Engineer: The target is an ASCH domain-containing protein from Lentisphaerota, possibly a single domain of it, and the binder is a nanobody, numbered sequentially.

Target: MKVLSVRQPWAWLIVSGFKNIENRTWKTDYRGELFIHASQGFDWTALEWLEQFWEYQTLVCRHFGIRGPSITMRKEEFGAIVGYADLTDCVRNANSIWAMPGCWHWELHRALQLAPIQMKGRLGIFEIPEPEALR

Starting nanobody: QVQLQESGGGLVQAGGSLRLSCAASGIIISRVLSAWYRQTPGKQRERIAIIKRRGTTYYVDSVKGRFTISRDDAKNTMYLQMNSLIPEDTAVYYCNLATLENFREQHFWGRGTQVTVSS

Predicted starting complex, target first:
Amino acid sequence: MKVLSVRQPWAWLIVSGFKNIENRTWKTDYRGELFIHASQGFDWTALEWLEQFWEYQTLVCRHFGIRGPSITMRKEEFGAIVGYADLTDCVRNANSIWAMPGCWHWELHRALQLAPIQMKGRLGIFEIPEPEALR
Amino acid sequence: QVQLQESGGGLVQAGGSLRLSCAASGIIISRVLSAWYRQTPGKQRERIAIIKRRGTTYYVDSVKGRFTISRDDAKNTMYLQMNSLIPEDTAVYYCNLATLENFREQHFWGRGTQVTVSS
Repeated sequence: MKVLSVRQPWAWLIVSGFKNIENRTWKTDYRGELFIHASQGFDWTALEWLEQFWEYQTLVCRHFGIRGPSITMRKEEFGAIVGYADLTDCVRNANSIWAMPGCWHWELHRALQLAPIQMKGRLGIFEIPEPEALR
Repeated sequence: QVQLQESGGGLVQAGGSLRLSCAASGIIISRVLSAWYRQTPGKQRERIAIIKRRGTTYYVDSVKGRFTISRDDAKNTMYLQMNSLIPEDTAVYYCNLATLENFREQHFWGRGTQVTVSS
């Protein structure tokens, strides 16, 4: 299985089917099924980014139970595989609200959410044997 | 009806400066994601700069430090200040506004303005 670690709330937005671009400083030639591992950290700059897209900000805040600087819900969705998507392209010019200038835009489609599978993340795309829970 | 009008393009010598303007009507520019794109012949349009509702900016590496995106909310107008221009900056420049409504992304485009940088 090919896996990519992504900080929350971005990981949840991907596997829920809302976020169709992952921004990276490096490109990949890999195409196909990509499992999304949610890292341990929460990217608080995501809430600042989402101020202009209040519908997504509201969803994120409700899902994680955001109360000031605290995360009160969904702690099992950190340090875990949380779903997968199909990596269909890797470009610099995606036309999406999720695409950041100066990044490679990894185009993701057909996202599916999974029950969390706890594991440690790694840098880059990493490969693991298929977990017994998916068998 | 949303209308975007770019202006300020033209011919400039390398090392020179230009300021592009994008006047918006039918949409409040400070409430949306605003961006400049450029397109060279035979290539896809690329987003080179964005400005968020609260004024935070992002740039591609090729223009960072040379170009500045800004906004005048009273005039409902976005700007791109282009300094230290080089021949590879030659392109048609487009303004773009992006909105989200009921989780549906919508884009509005200007007609474009030509920038030509001579050596």

Where is the site?

Analyst: It spans a helical stretch including target Trp49, Glu55 and Tyr56, and a loop including target Ser96, Ile97 and Pro101. All structures and binding effects here are computed estimates, untested by experiment.

Engineer: Take Leu100Phe in CDR3. The leucine rests against target Phe53 and Tyr56.

Analyst: It is predicted to be damaging. The mutant has no reliable placement, so the ring may not fit here in this design.

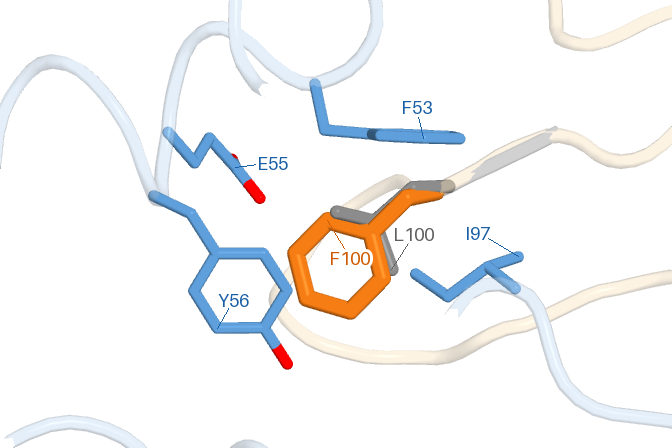
Leu100Phe near target Phe53 and Tyr56, with the old side chain gray, the new one orange and target residues blue. The close-ups each come from a single predicted structure, whose polar contacts are dashed; the text follows the consensus of the predictions, so the two can differ.

Engineer: Suppose Leu100Phe comes with Arg53Lys and Tyr58Asp in CDR2. Arg53 hydrogen-bonds to target Glu51 and Gln52, and Tyr58 touches target Trp49, Met100 and Pro101.

Analyst: The modelled interaction gets weaker, and docking is uncertain. Aspartate seems ill-suited to that nonpolar patch, but its effect isn't isolated.

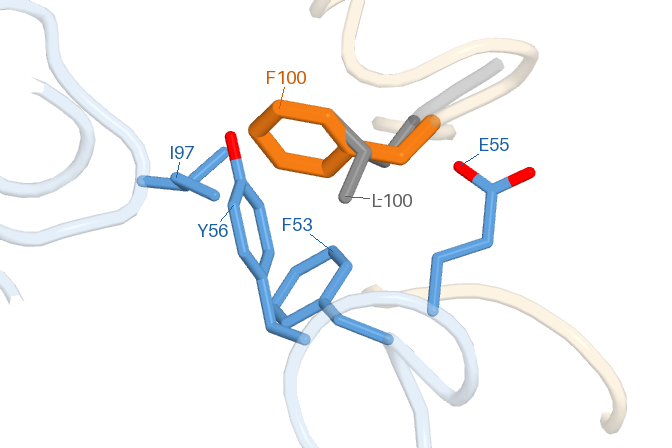
Leu100Phe with target Phe53, Glu55, Tyr56 and Ile97.

Engineer: What about Ile50Phe, Tyr59Trp and Glu101Gln? In CDR2, Ile50 meets target Trp49 and Pro101, and Tyr59 grazes that proline. In CDR3, Glu101 grazes target Glu55.

Analyst: This mutant underperforms in silico and finds no clear position. Larger rings could crowd the interface, though no single mutation can be blamed.

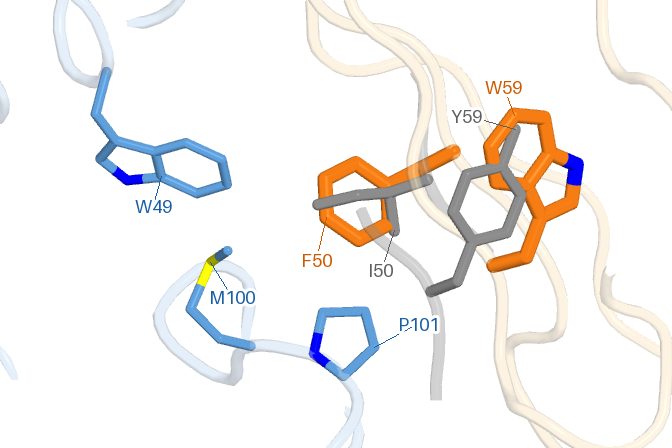
Ile50Phe and Tyr59Trp beside target Trp49, Met100 and Pro101.

Engineer: And Glu101Ile alone, replacing that faint contact with target Glu55?

Analyst: The modelled interface deteriorates, leaving no dependable arrangement. So marginal a contact doesn't explain why.

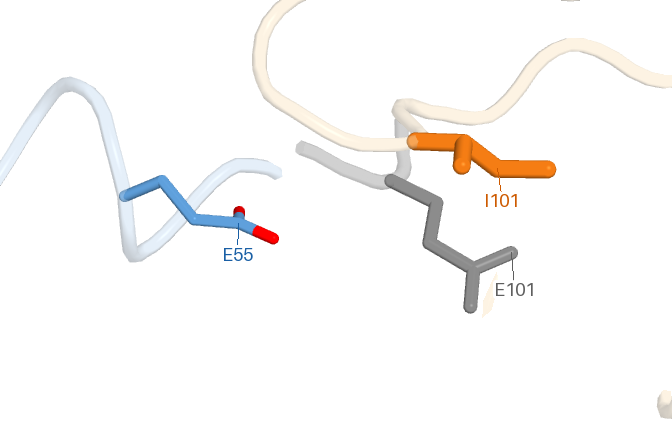
Glu101Ile beside target Glu55.

Engineer: In CDR3, Glu105 lies against target Ser96 and Ile97 and hydrogen-bonds to the latter's backbone. What does Glu105Trp do?

Analyst: It is predicted to be very damaging. The complex is poorly defined, plausibly because a bulky indole cannot reproduce that polar fit.

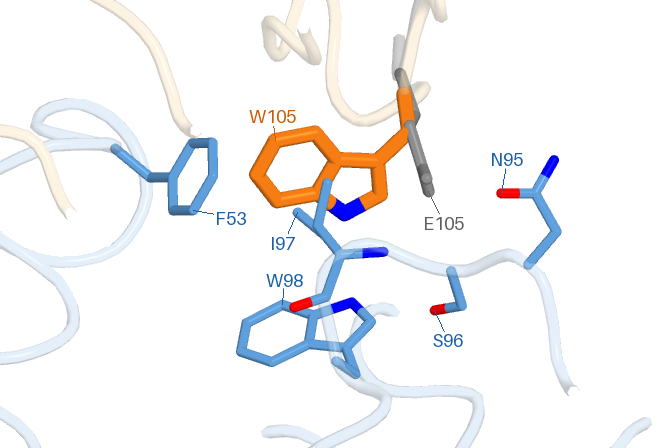
Glu105Trp laid onto the earlier pose, near target Ser96 and Ile97.

Engineer: How about Val32Ala in CDR1? The valine has no consistent target contact.

Analyst: The modelled interaction gets stronger, making this the running best. Alanine makes no consistent contact either, while binder Leu33 loses target Gln52 and binder Arg54 packs less against target Glu51. The contacts don't explain the gain; the loop may settle differently.

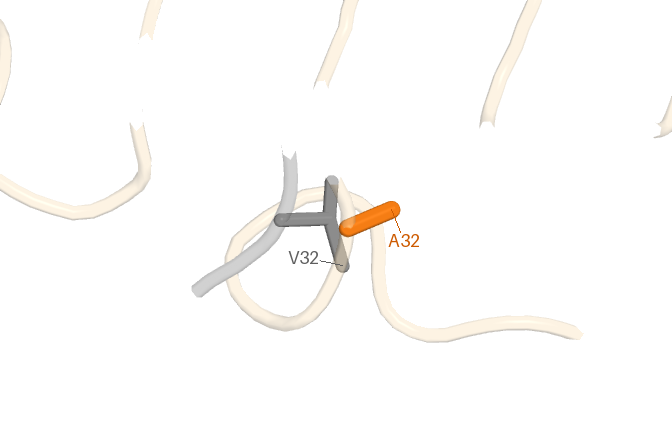
Val32Ala, with no target residue close enough to draw.

Engineer: With Ala32 in place, what does Leu100Phe do? The leucine still touches target Phe53 and Tyr56.

Analyst: It underperforms badly in silico, with no trustworthy placement. Ala32 alone apparently doesn't help accommodate the ring.

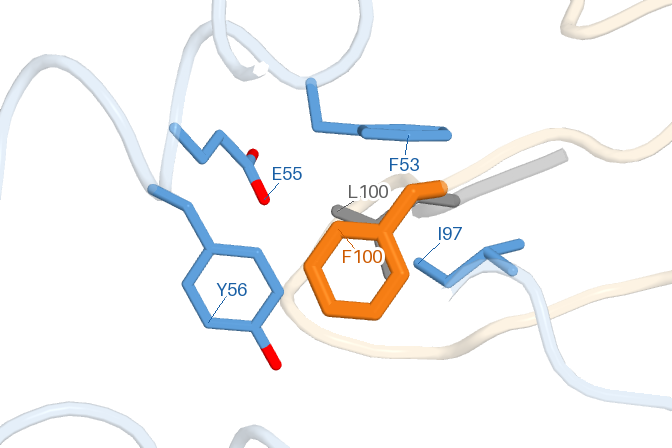
Leu100Phe among target Phe53, Glu55, Tyr56 and Ile97.

Engineer: And Glu105Trp on this background, where the glutamate still holds target Ser96 and Ile97?

Analyst: The modelled interaction gets much weaker, and the docking is again unresolved. That supports a need for a slimmer, polar side chain.

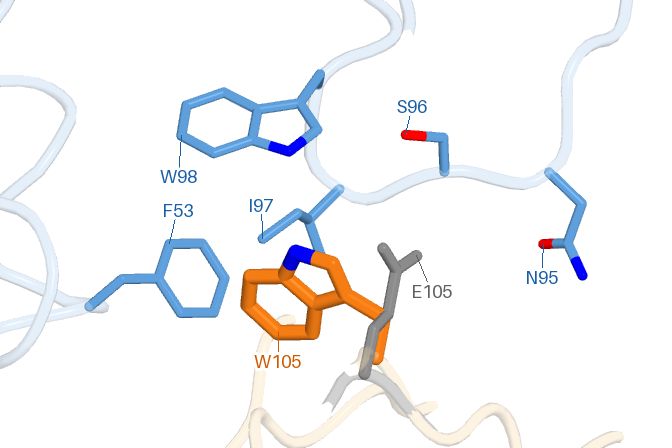
Glu105Trp overlaid on the earlier pose, beside target Ser96 and Ile97.

Engineer: His107 in CDR3 hydrogen-bonds to target Asn95 and touches both it and Ser96. What about His107Thr?

Analyst: The modelled interface deteriorates. Threonine only brushes target Asn95, probably being too short to cover this loop.

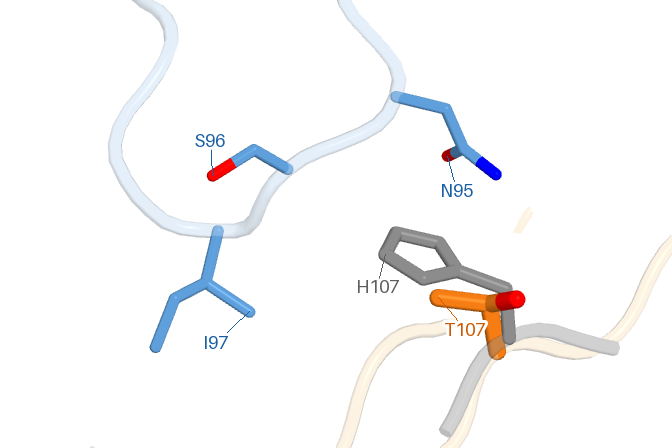
His107Thr with target Asn95, Ser96 and Ile97.

Engineer: Consider Leu33Ile in CDR1, where leucine nestles against target Trp49 and Phe53.

Analyst: It is predicted to be severely damaging, with no settled binding position. The isomers are equally sized, so branching nearer the backbone probably spoils the fit.

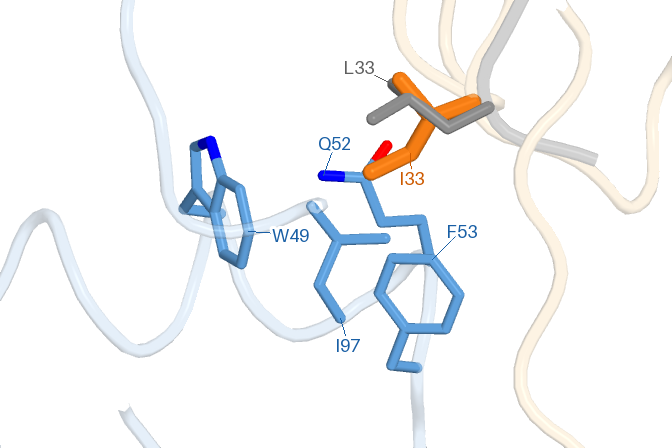
Leu33Ile near target Trp49, Gln52 and Phe53.

Engineer: Binder Lys52 in CDR2 hydrogen-bonds to the backbone of target Glu48 and touches target Trp49 and Gln52. How does Lys52Gln fare?

Analyst: It outperforms the running best in silico and replaces it. The glutamine keeps only target Trp49, but binder Arg53 gains a backbone hydrogen bond to target Gln52, and binder Arg54 reaches target Glu48. Binder Tyr58 loses target Trp49, and binder His107 largely releases target Asn95. A shorter, neutral residue may let CDR2 sit better.

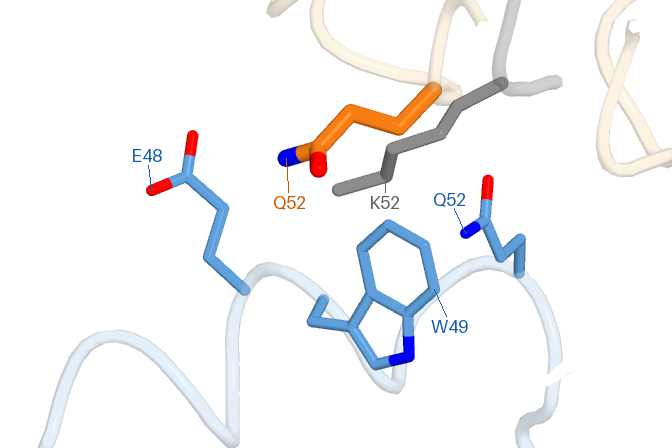
Lys52Gln with target Glu48, Trp49 and Gln52.

Engineer: Now that His107 only skims target Asn95, what does His107Phe do?

Analyst: It is predicted to be tolerated, with no clear change, and isn't kept. The ring covers target Asn95, Ser96 and Ile97, but binder Glu105 loses its Ser96 packing and Ile97 hydrogen bond, perhaps cancelling the gain.

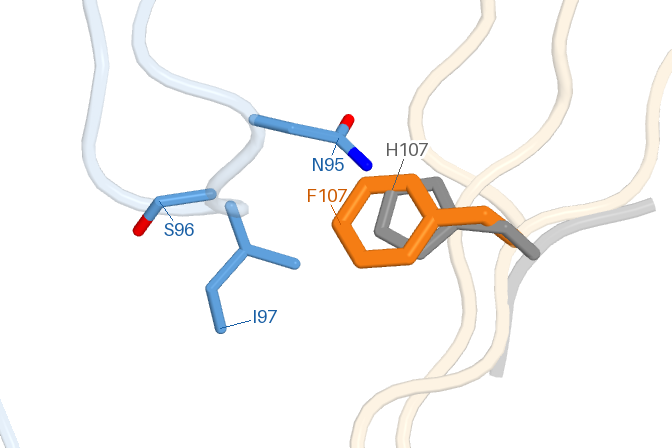
His107Phe beside target Asn95, Ser96 and Ile97.

Engineer: And Glu101Asp, shortening the residue that grazes target Glu55?

Analyst: The modelled interaction is about unchanged, so Glu101 stays. Aspartate has no lasting contact. Binder Leu100 picks up target Glu55, while binder Asn102 and Phe103 lose their backbone hydrogen bonds to it, possibly an even trade.

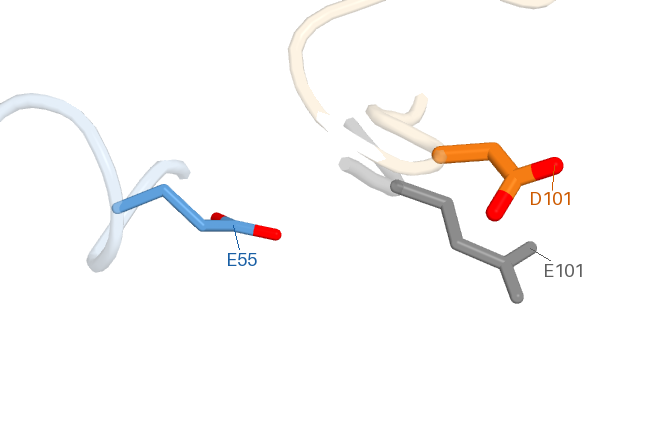
Glu101Asp near target Glu55.

Engineer: Ile50 now touches target Trp49, Met100 and Pro101. What happens with Ile50Tyr?

Analyst: The modelled interface deteriorates sharply. Tyrosine keeps only target Pro101, which binder Arg47 loses, and binder Leu33 and Gln52 both lose target Trp49. CDR3 gains contacts with target Tyr56 and Ile97, but the ring seems to wedge the nanobody away from the tryptophan.

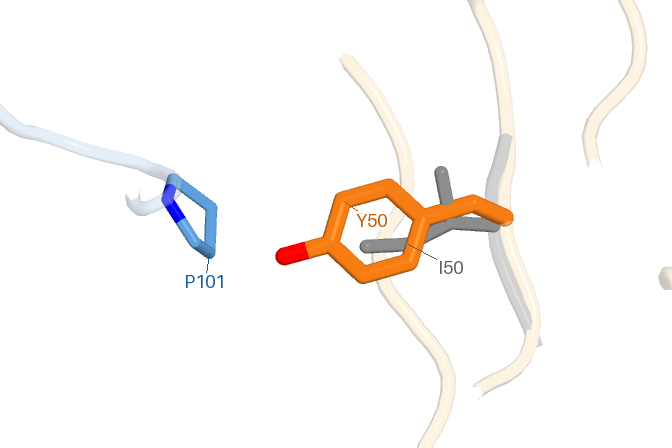
Ile50Tyr beside target Pro101, with the old binder laid onto the new pose.

Engineer: What about Leu100Phe, Glu101Ile and His107Phe together? The old residues touch target Phe53 and Tyr56, graze Glu55, and skim Asn95, respectively.

Analyst: The combination is predicted to be advantageous and becomes the running best. Binder Phe100 contacts target Phe53, Tyr56, Ile97 and Trp98, binder Phe107 covers target Ser96 and Ile97, and binder Ile101 still only grazes target Glu55. Binder Ala98 also meets target Ile97, and binder Phe103 gains a backbone hydrogen bond to target Tyr56.

None of these mutations helps alone on earlier designs. They may cooperate to build a hydrophobic cluster, or depend on Lys52Gln, so none earns individual credit.

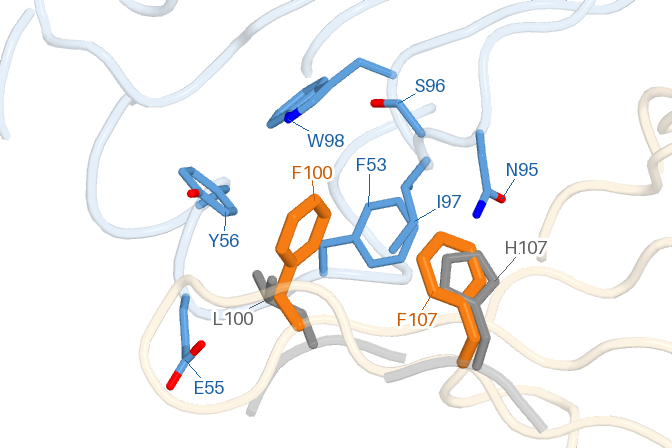
Leu100Phe and His107Phe around target Phe53, Tyr56, Ser96, Ile97 and Trp98.

Engineer: Take Tyr59Phe, Ala98His and Phe103Leu. Tyr59 brushes target Pro101 and Gly102. In CDR3, Ala98 touches target Ile97, and Phe103 meets target Phe18, Glu55, Tyr56 and Leu59.

Analyst: The modelled interaction gets weaker. Leucine keeps the backbone hydrogen bonds but misses target Phe18, Phe59 has no stable contact, and histidine adds target Ser96. In the framework, Gln44 loses its hydrogen bond to target Asn93, and Arg47 those to target Ser96 and Ala99. These losses may matter, but can't be assigned to one mutation.

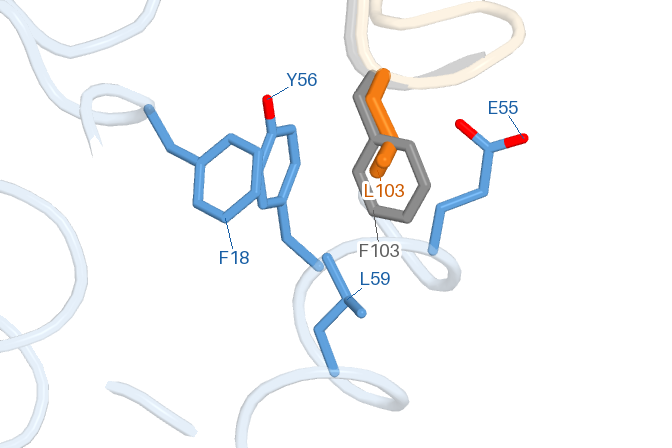
Phe103Leu with target Phe18, Glu55, Tyr56 and Leu59.

Engineer: And Tyr58Met, Ile101Lys and Glu105Tyr? Tyr58 touches target Met100 and Pro101, Ile101 grazes target Glu55, and Glu105 hydrogen-bonds to target Ser96 and Ile97.

Analyst: The mutant underperforms by a wide margin in silico, with no credible docking. Another ring at binder position 105 is a plausible cause, though unproven in this combination.

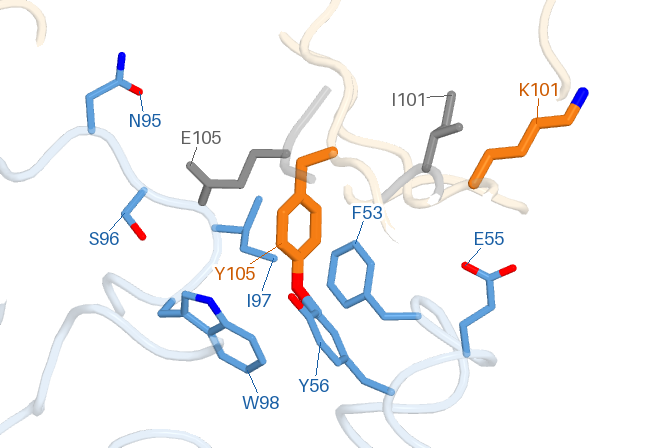
Glu105Tyr and Ile101Lys near target Glu55, Ser96 and Ile97.

Engineer: What does Tyr58Ile do to that contact with target Met100 and Pro101?

Analyst: It is predicted to be roughly neutral and isn't carried forward. Isoleucine keeps target Pro101, although both it and binder Ile50 miss target Met100. Nonpolar contact with the proline may suffice.

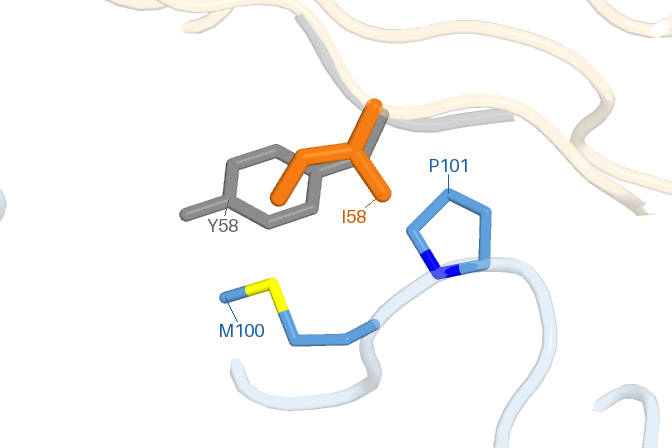
Tyr58Ile beside target Met100 and Pro101.

Engineer: Which design is best overall?

Analyst: The one carrying Val32Ala, Lys52Gln, Leu100Phe, Glu101Ile and His107Phe. It far outperforms the start in silico, with a confidently modelled interface.

Final nanobody: QVQLQESGGGLVQAGGSLRLSCAASGIIISRALSAWYRQTPGKQRERIAIIQRRGTTYYVDSVKGRFTISRDDAKNTMYLQMNSLIPEDTAVYYCNLATFINFREQFFWGRGTQVTVSS

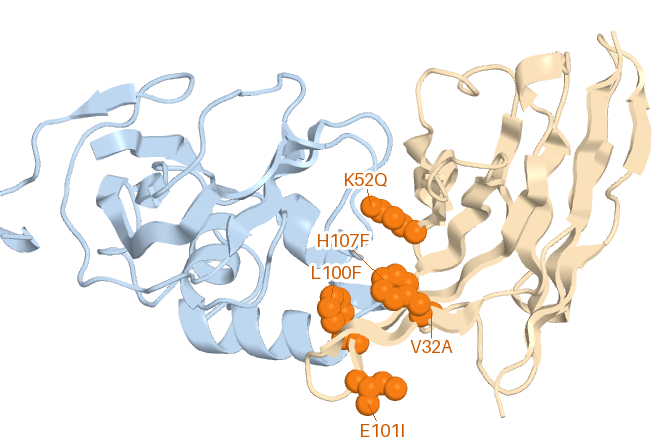
The whole final complex, target pale blue and binder pale orange, with changed side chains as orange spheres.

Engineer: What does this target want from a binder?

Analyst: The predictions favor aliphatic side chains, binder Leu33 and Ile50, against target Trp49, with a nonpolar residue at binder position 58 over target Pro101. In CDR3 they favor Phe103 against the helix, and Phe100 and Phe107 around target Ile97, a gain seen only together with Ile101.

Polar anchors complete the modelled interface: binder Arg47 and Glu105 hydrogen-bond to the target loop, and binder Arg54 forms a salt bridge with target Glu51. Small Ala32 and neutral Gln52 are also favored in the binder.

The predictions argue against isoleucine at binder position 33, rings at 50 or 105, threonine at 107, and introducing Phe100 or Ile101 alone.